Fitting an antibody to an Lrp/AsnC ligand binding domain

How does an antibody cover exposed hydrophobic side chains while satisfying the charges and backbone groups among them? That problem is posed by a patch of strands, loop and helix on the Lrp/AsnC ligand binding domain-containing protein of Candidatus Nitrosotenuis chungbukensis. All structures and binding effects here are computed, not measured, and may be mistaken.

Target: MSESGPTMFVLISCTDGETGKTIEHLQKISSVKEIRSTDGLYDIIIKVESKTDEEFKHMFNHKIRSLDSIKYTMTLEAIDSTTY

Starting antibody Fv: VH: QVQLVQSGAEVKKPGASVKVSCKASGYTSRNYAISWVRQAPGQGIEWMGWIYRKWEDANYAQKVQGRVTMTTDRSTSTAYMDLRSLRSDDTAVYYCARNRFKLIGFIADSSAMDVWGQGTTVTVSS VL: DVVMTQSPLSLPVTLGQPASISCRSSQSLVNSKGDTNLNWFQQRPGQSPRRLIYKASNRSSGVPDRFSGSGSGTDFTLKISRVEAEDVGFYYCMQDRVMPLTFGGGTKVEIK

This is the structural model for those sequences.
Amino acid sequence: MSESGPTMFVLISCTDGETGKTIEHLQKISSVKEIRSTDGLYDIIIKVESKTDEEFKHMFNHKIRSLDSIKYTMTLEAIDSTTY
Amino acid sequence: QVQLVQSGAEVKKPGASVKVSCKASGYTSRNYAISWVRQAPGQGIEWMGWIYRKWEDANYAQKVQGRVTMTTDRSTSTAYMDLRSLRSDDTAVYYCARNRFKLIGFIADSSAMDVWGQGTTVTVSS
Amino acid sequence: DVVMTQSPLSLPVTLGQPASISCRSSQSLVNSKGDTNLNWFQQRPGQSPRRLIYKASNRSSGVPDRFSGSGSGTDFTLKISRVEAEDVGFYYCMQDRVMPLTFGGGTKVEIK
Repeated sequence: MSESGPTMFVLISCTDGETGKTIEHLQKISSVKEIRSTDGLYDIIIKVESKTDEEFKHMFNHKIRSLDSIKYTMTLEAIDSTTY
Repeated sequence: QVQLVQSGAEVKKPGASVKVSCKASGYTSRNYAISWVRQAPGQGIEWMGWIYRKWEDANYAQKVQGRVTMTTDRSTSTAYMDLRSLRSDDTAVYYCARNRFKLIGFIADSSAMDVWGQGTTVTVSS
Repeated sequence: DVVMTQSPLSLPVTLGQPASISCRSSQSLVNSKGDTNLNWFQQRPGQSPRRLIYKASNRSSGVPDRFSGSGSGTDFTLKISRVEAEDVGFYYCMQDRVMPLTFGGGTKVEIK
């Protein structure tokens, strides 16, 4: 069992012109600990800390994937020795 | 070392559905997606979308949105692509391929389609 | 969507001679870190594609050094310094700068 709960990085691609509004929404989510603009396949990367996988899944589905401004996502798990 | 093995050829009638499987074997990193692409006879390659295996976080190309569902089964390390309401222009070889991601802090580096399945021929004819 | 245009469509080649394939994108594939998100794939007859080149110029593991990629921005080239019989097949460029991922139309390489 994880003692500290999962840390996830979510990459987010937004519909054109919606990146700023999406960031404003993400800032209101307590489990979202850091938000950065990025370049490439995605527009935003967020760091999410949750107590359990189930808590993460609930937040992700109800507060992130539910937004019309979000086109694509990719959830990456933080890993210690193999993150490179 | 990583291999992707796909299910066998399918022949379907218009209006039916097809579900193609893609089983991974060997060591796999935690941070990858399975892409699905298709190649119609004598045509180029079209990306259909991808799915992150652990969370079933799927992203679909707009051309197939509404007709495709991508899923995973973690217990068998298998990804699935289900295409519904088949038409004759869905006749193609369907491939799965691995998109790998490395994450160092907030820097994501990607390795697109570095491993491919052998392909699954789907023929749609009346 | 980013349009990827390859030329030529068909490239007859002589064994042992160089060959060159062009790919053009409808927008720049360079990201803010200077990486160019352009890939090349080889599809031999009856086989699935395999990746030859990533980030415009990096050879994938196991790819012979006779294959090289170059270019930045919107214009890219795959070169084969000395064509071998096993190089027959189709070659595709693909961009992974933005979604959806898009491929060029392909170039058929055949021995004349």

Numbering is sequential along each chain. Antibody residues are marked VH or VL, and unmarked residues are the target's. The parent is the best design so far.

1. What comes of L to I at VH position 103, which touches F9 and L76, with M to F at VL position 99, which touches Y42 and Y72? Predicted binding is essentially unchanged, so the parent stays. Isoleucine keeps the same partners, while phenylalanine trades Y72 for L41, apparently an even exchange.

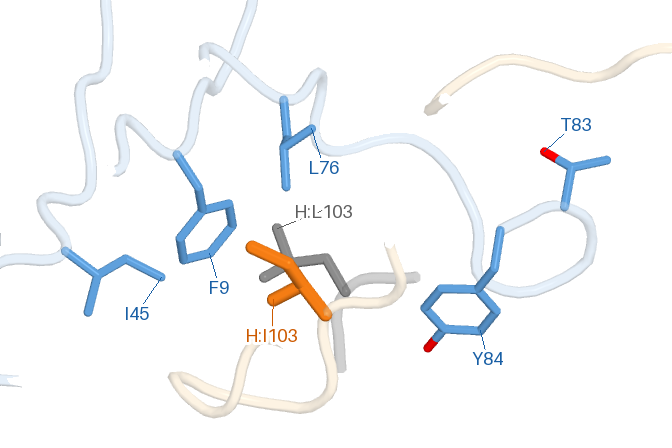
L (gray) to I (orange) at VH position 103, with target F9, I45 and L76 in blue. Only one of the repeated predictions is pictured each time, with dashes for its possible hydrogen bonds; the description keeps to bonds found in a majority of the models.

2. VH W50 lies against Y42 and M74, while VH D57 hydrogen-bonds to T73 and pairs with R65. What about W to H at position 50 with D to M at position 57? The mutant ranks lower. It cannot be placed reliably on the target, so contacts offer no explanation.

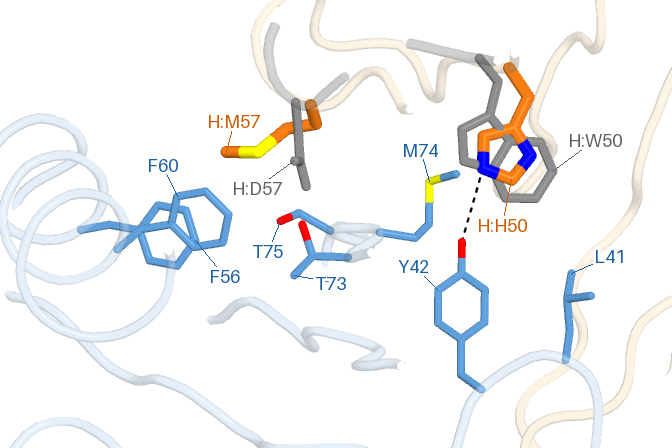
W to H at VH position 50 and D to M at VH position 57, near Y42, T73 and M74.

3. What follows L to G at VH position 103, against F9 and L76, with N to Y at VL position 31, which grazes D39? Predicted affinity falls. No dependable structure emerges; losing leucine's packing is a possible cause, but either mutation could be responsible.

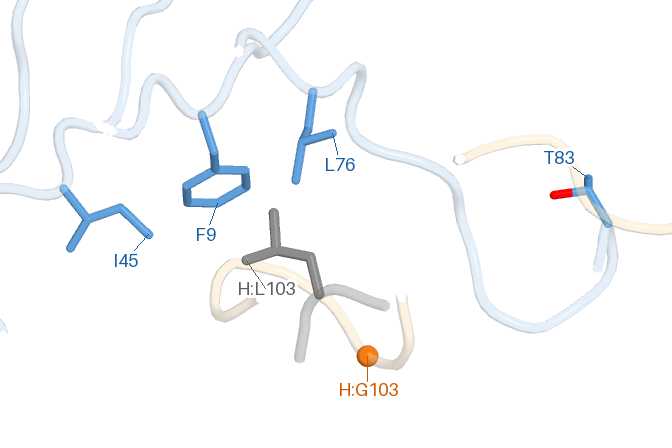
L to G at VH position 103, near F9, I45 and L76.

4. VH R30 pairs with E77 and touches I79, and VH G105 brushes F9. How does R to K at position 30 with G to D at position 105 fare? It ranks about level and is not kept. Neither new residue holds a lasting contact, suggesting that this salt bridge is dispensable.

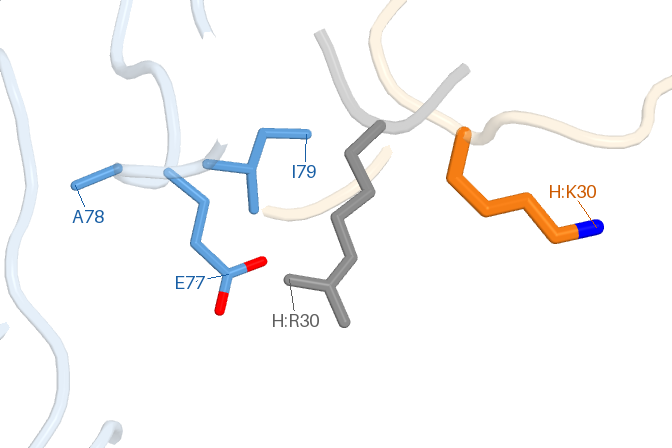
R to K at VH position 30, near E77 and I79.

5. VL R97 forms a salt bridge with D39 and hydrogen-bonds to the backbone of G40 and L41. What does R to W at position 97 do? Predicted affinity holds steady, and the parent remains. Tryptophan keeps the backbone bond to L41 and rests against D39 and G40, perhaps offsetting the lost charge pair.

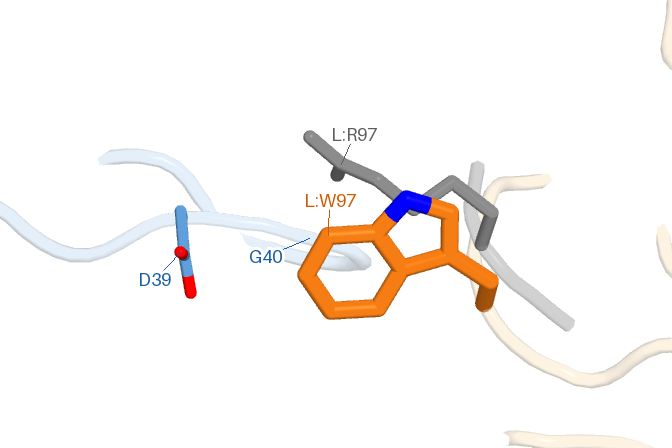
R to W at VL position 97, beside D39 and G40.

6. What if L to I at VH position 103, against F9 and L76, accompanies M to L at VL position 99, against Y42 and Y72? The ranking hardly moves, and neither is kept. Isoleucine again preserves its partners, while the VL leucine meets only L41, suggesting tolerance for different hydrophobic shapes.

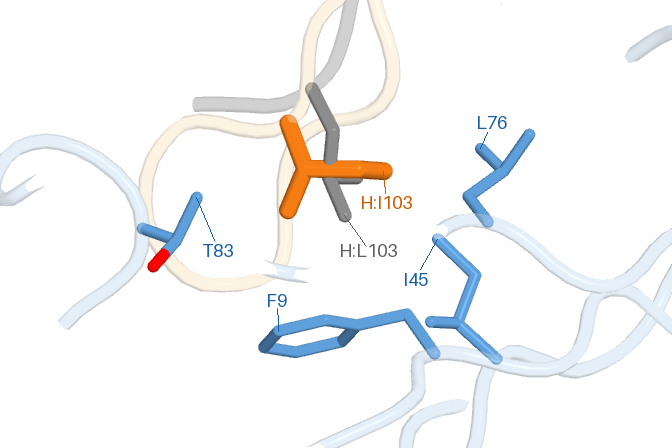
L to I at VH position 103, near F9, I45 and L76.

7. How does Y to Q at VH position 52 fare, replacing a ring that covers M74 and T75? Predicted affinity rises, and this mutant becomes the parent. Glutamine retains those contacts and hydrogen-bonds to the T75 backbone. Its amide probably suits the strand's exposed peptide groups.

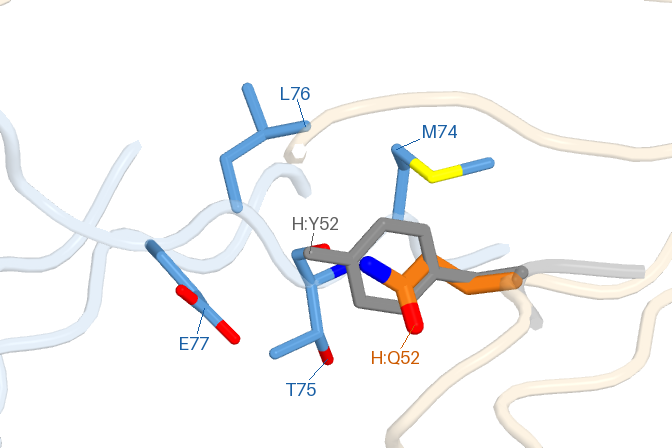
Y to Q at VH position 52, near M74 and T75.

8. VL D96 grazes L41, and VL M99 now touches L41 and Y72. What comes of D to N at position 96 with M to I at position 99? The modelled interaction gets stronger, and both carry forward. Isoleucine adds Y42, while asparagine still only skims L41. Fuller packing or less charge near a hydrophobic residue could explain the gain.

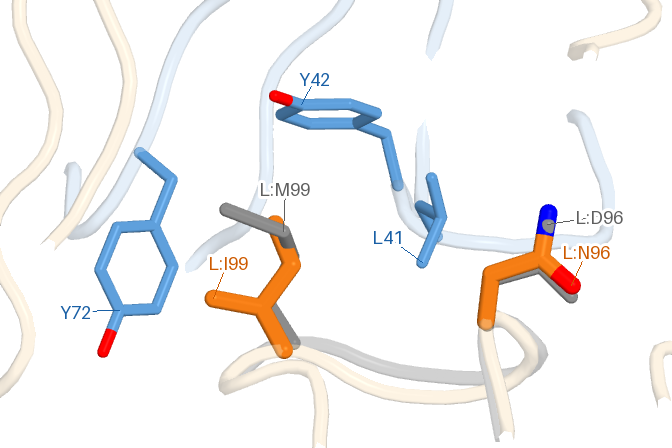
D to N at VL position 96 and M to I at VL position 99, near L41, Y42 and Y72.

9. VH D57 now hydrogen-bonds along T73, M74 and T75 and pairs with R65, while VH L103 touches F9 and L76. What about D to Y at position 57 with L to Y at position 103? Predicted binding is sharply reduced. VH Y57 meets F60, N61 and R65, and VH Y103 trades L76 for A78. Losing the strand hydrogen bonds plausibly contributes.

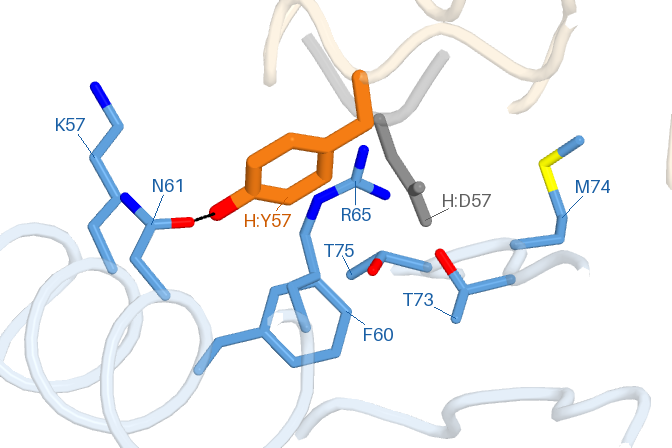
D to Y at VH position 57, near F60, N61, R65 and T73.

10. What does W to I at VH position 50 do, where the indole touches L41 and M74 and hydrogen-bonds to Y42? It is predicted to destabilize the complex. Only the M74 contact survives, suggesting that tryptophan's breadth or hydrogen bonding matters.

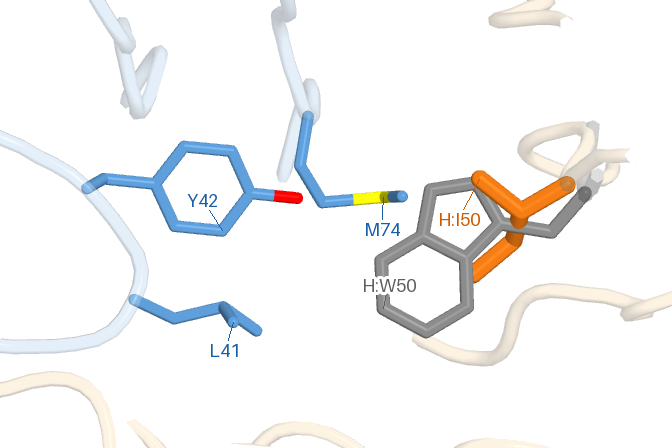
W to I at VH position 50, near L41, Y42 and M74.

11. And F to G at VH position 101, whose ring rests on M74 and L76? Predicted affinity falls steeply. Glycine scarcely reaches either residue, and VH D57 loses its bonds to the target backbone. The ring probably both covers hydrophobic surface and steadies neighbouring contacts.

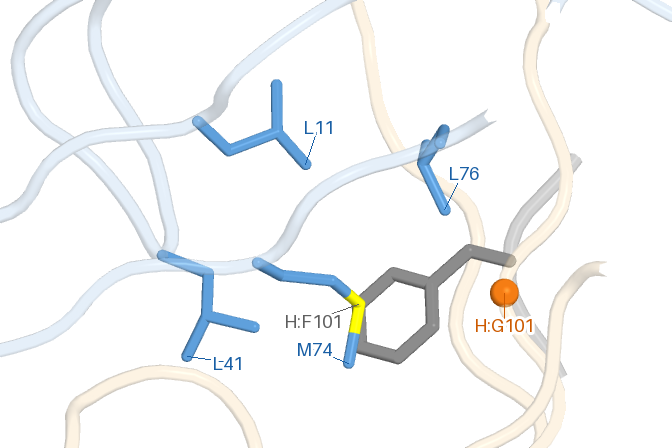
F to G at VH position 101, near M74 and L76.

12. VH A108 touches L11, and VH S110 skims L41. What follows A to L at position 108 with S to A at position 110? Predicted binding is greatly improved, making this the parent. Leucine spans L11, L41 and Y42, while alanine remains marginal; elsewhere, hydrogen bonds form to Y42 and Y72. Better hydrophobic filling is a likely reason, though neither mutation is tested alone.

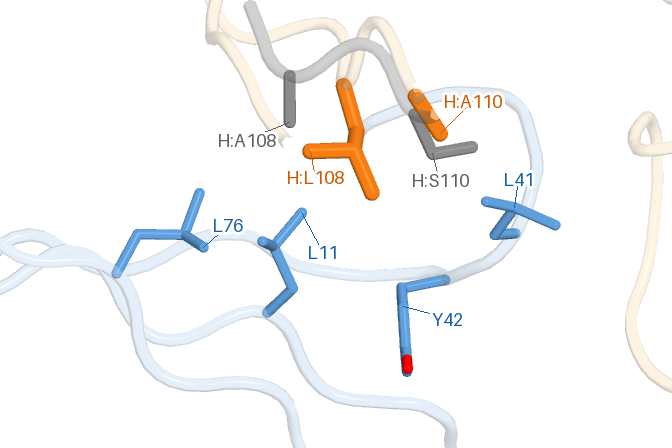
A to L at VH position 108 and S to A at VH position 110, near L11, L41 and Y42.

13. What happens with A to V at VH position 33, now only just reaching M74? Predicted affinity is much the same, so the parent stands. Valine settles against M74, but contacts elsewhere come and go, perhaps cancelling any benefit.

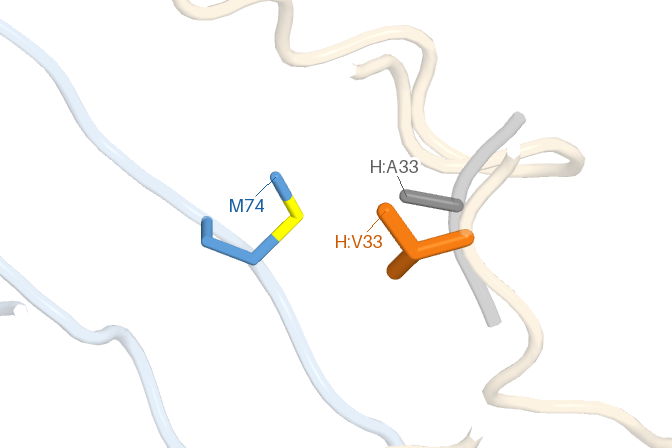
A to V at VH position 33, beside M74.

14. How does D to W at VH position 57, bonded along T73 to T75, fare with I to L at VH position 107, against D39? The modelled interaction gets much weaker. Tryptophan leaves the strand for F60 and R65, and leucine only brushes T38 and D39. Lost hydrogen bonds are again a plausible cause.

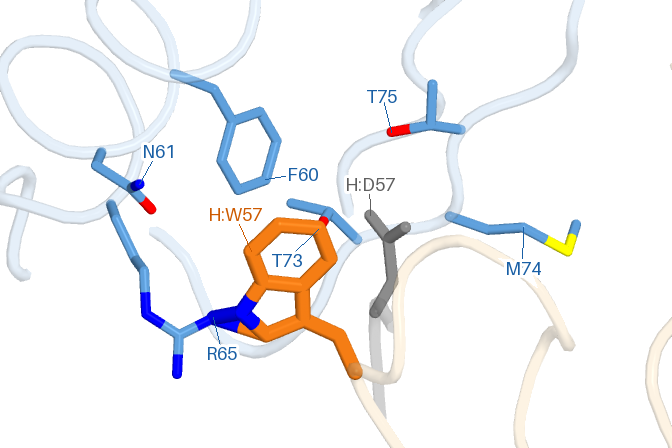
D to W at VH position 57, near F60, R65, T73 and T75.

15. VH Q52 touches M74 and bonds to the T75 backbone, while VH L103 meets F9, I45 and L76. What about Q to L at position 52 with L to F at position 103? This mutant ranks far lower. Packing extends to L76 for leucine and L11 for phenylalanine, but glutamine's hydrogen bond disappears. That loss, or crowding by the ring, may outweigh the added contact.

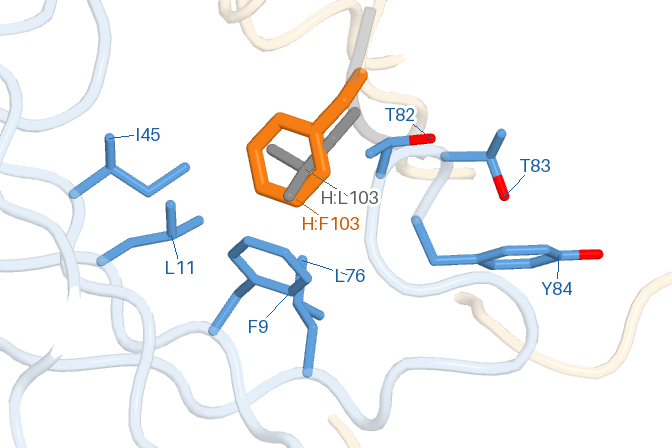
L to F at VH position 103, near F9, L11, I45 and L76.

16. What if A to V at VH position 33, grazing M74, joins E to G at VH position 56, which has no regular target partner? Predicted binding is about unchanged, and neither is kept. Valine again meets M74 to no evident benefit, and glycine finds no lasting contact.

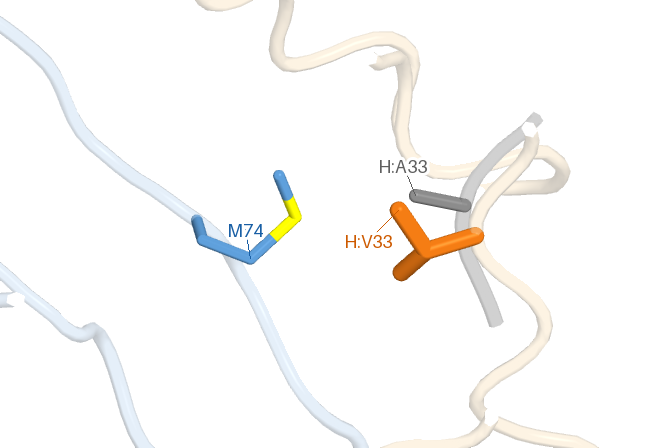
A to V at VH position 33, with M74.

The best design comes from mutant 12 and ranks far higher than the start, with a confidently modelled interface. Its new residues are VH Q52, VH L108, VH A110, VL N96 and VL I99.

Final design: VH: QVQLVQSGAEVKKPGASVKVSCKASGYTSRNYAISWVRQAPGQGIEWMGWIQRKWEDANYAQKVQGRVTMTTDRSTSTAYMDLRSLRSDDTAVYYCARNRFKLIGFILDASAMDVWGQGTTVTVSS VL: DVVMTQSPLSLPVTLGQPASISCRSSQSLVNSKGDTNLNWFQQRPGQSPRRLIYKASNRSSGVPDRFSGSGSGTDFTLKISRVEAEDVGFYYCMQNRVIPLTFGGGTKVEIK

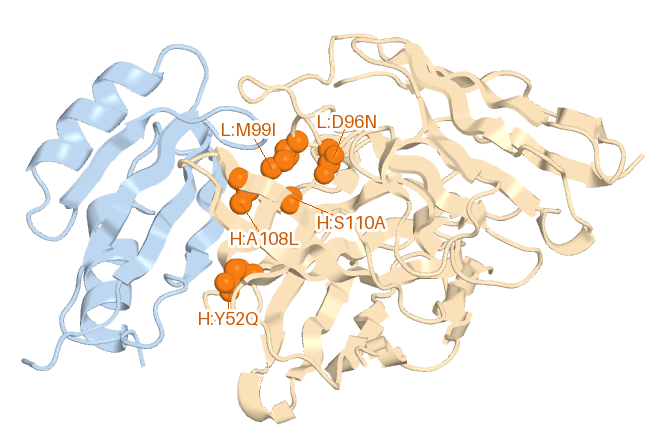
The final complex, with the target pale blue, the antibody pale orange and mutated side chains as orange spheres.

What does this target want from a binder? The predictions favor hydrophobic cover: tryptophan at VH position 50 and phenylalanine at VH position 101 around M74, and leucine at VH position 108 across L11, L41 and Y42, with isoleucine nearby at VL position 99. The aromatics are supported by single mutations, the aliphatics only by paired ones.

Along T73 to T75, they favor compact hydrogen-bonding side chains: glutamine at VH position 52 and aspartate at VH position 57. Leucine or isoleucine suits VH position 103. They argue against shrinking VH W50 or VH F101 and, less certainly because the mutations are paired, against large hydrophobic residues at VH position 57, leucine at VH position 52, and glycine or aromatics at VH position 103.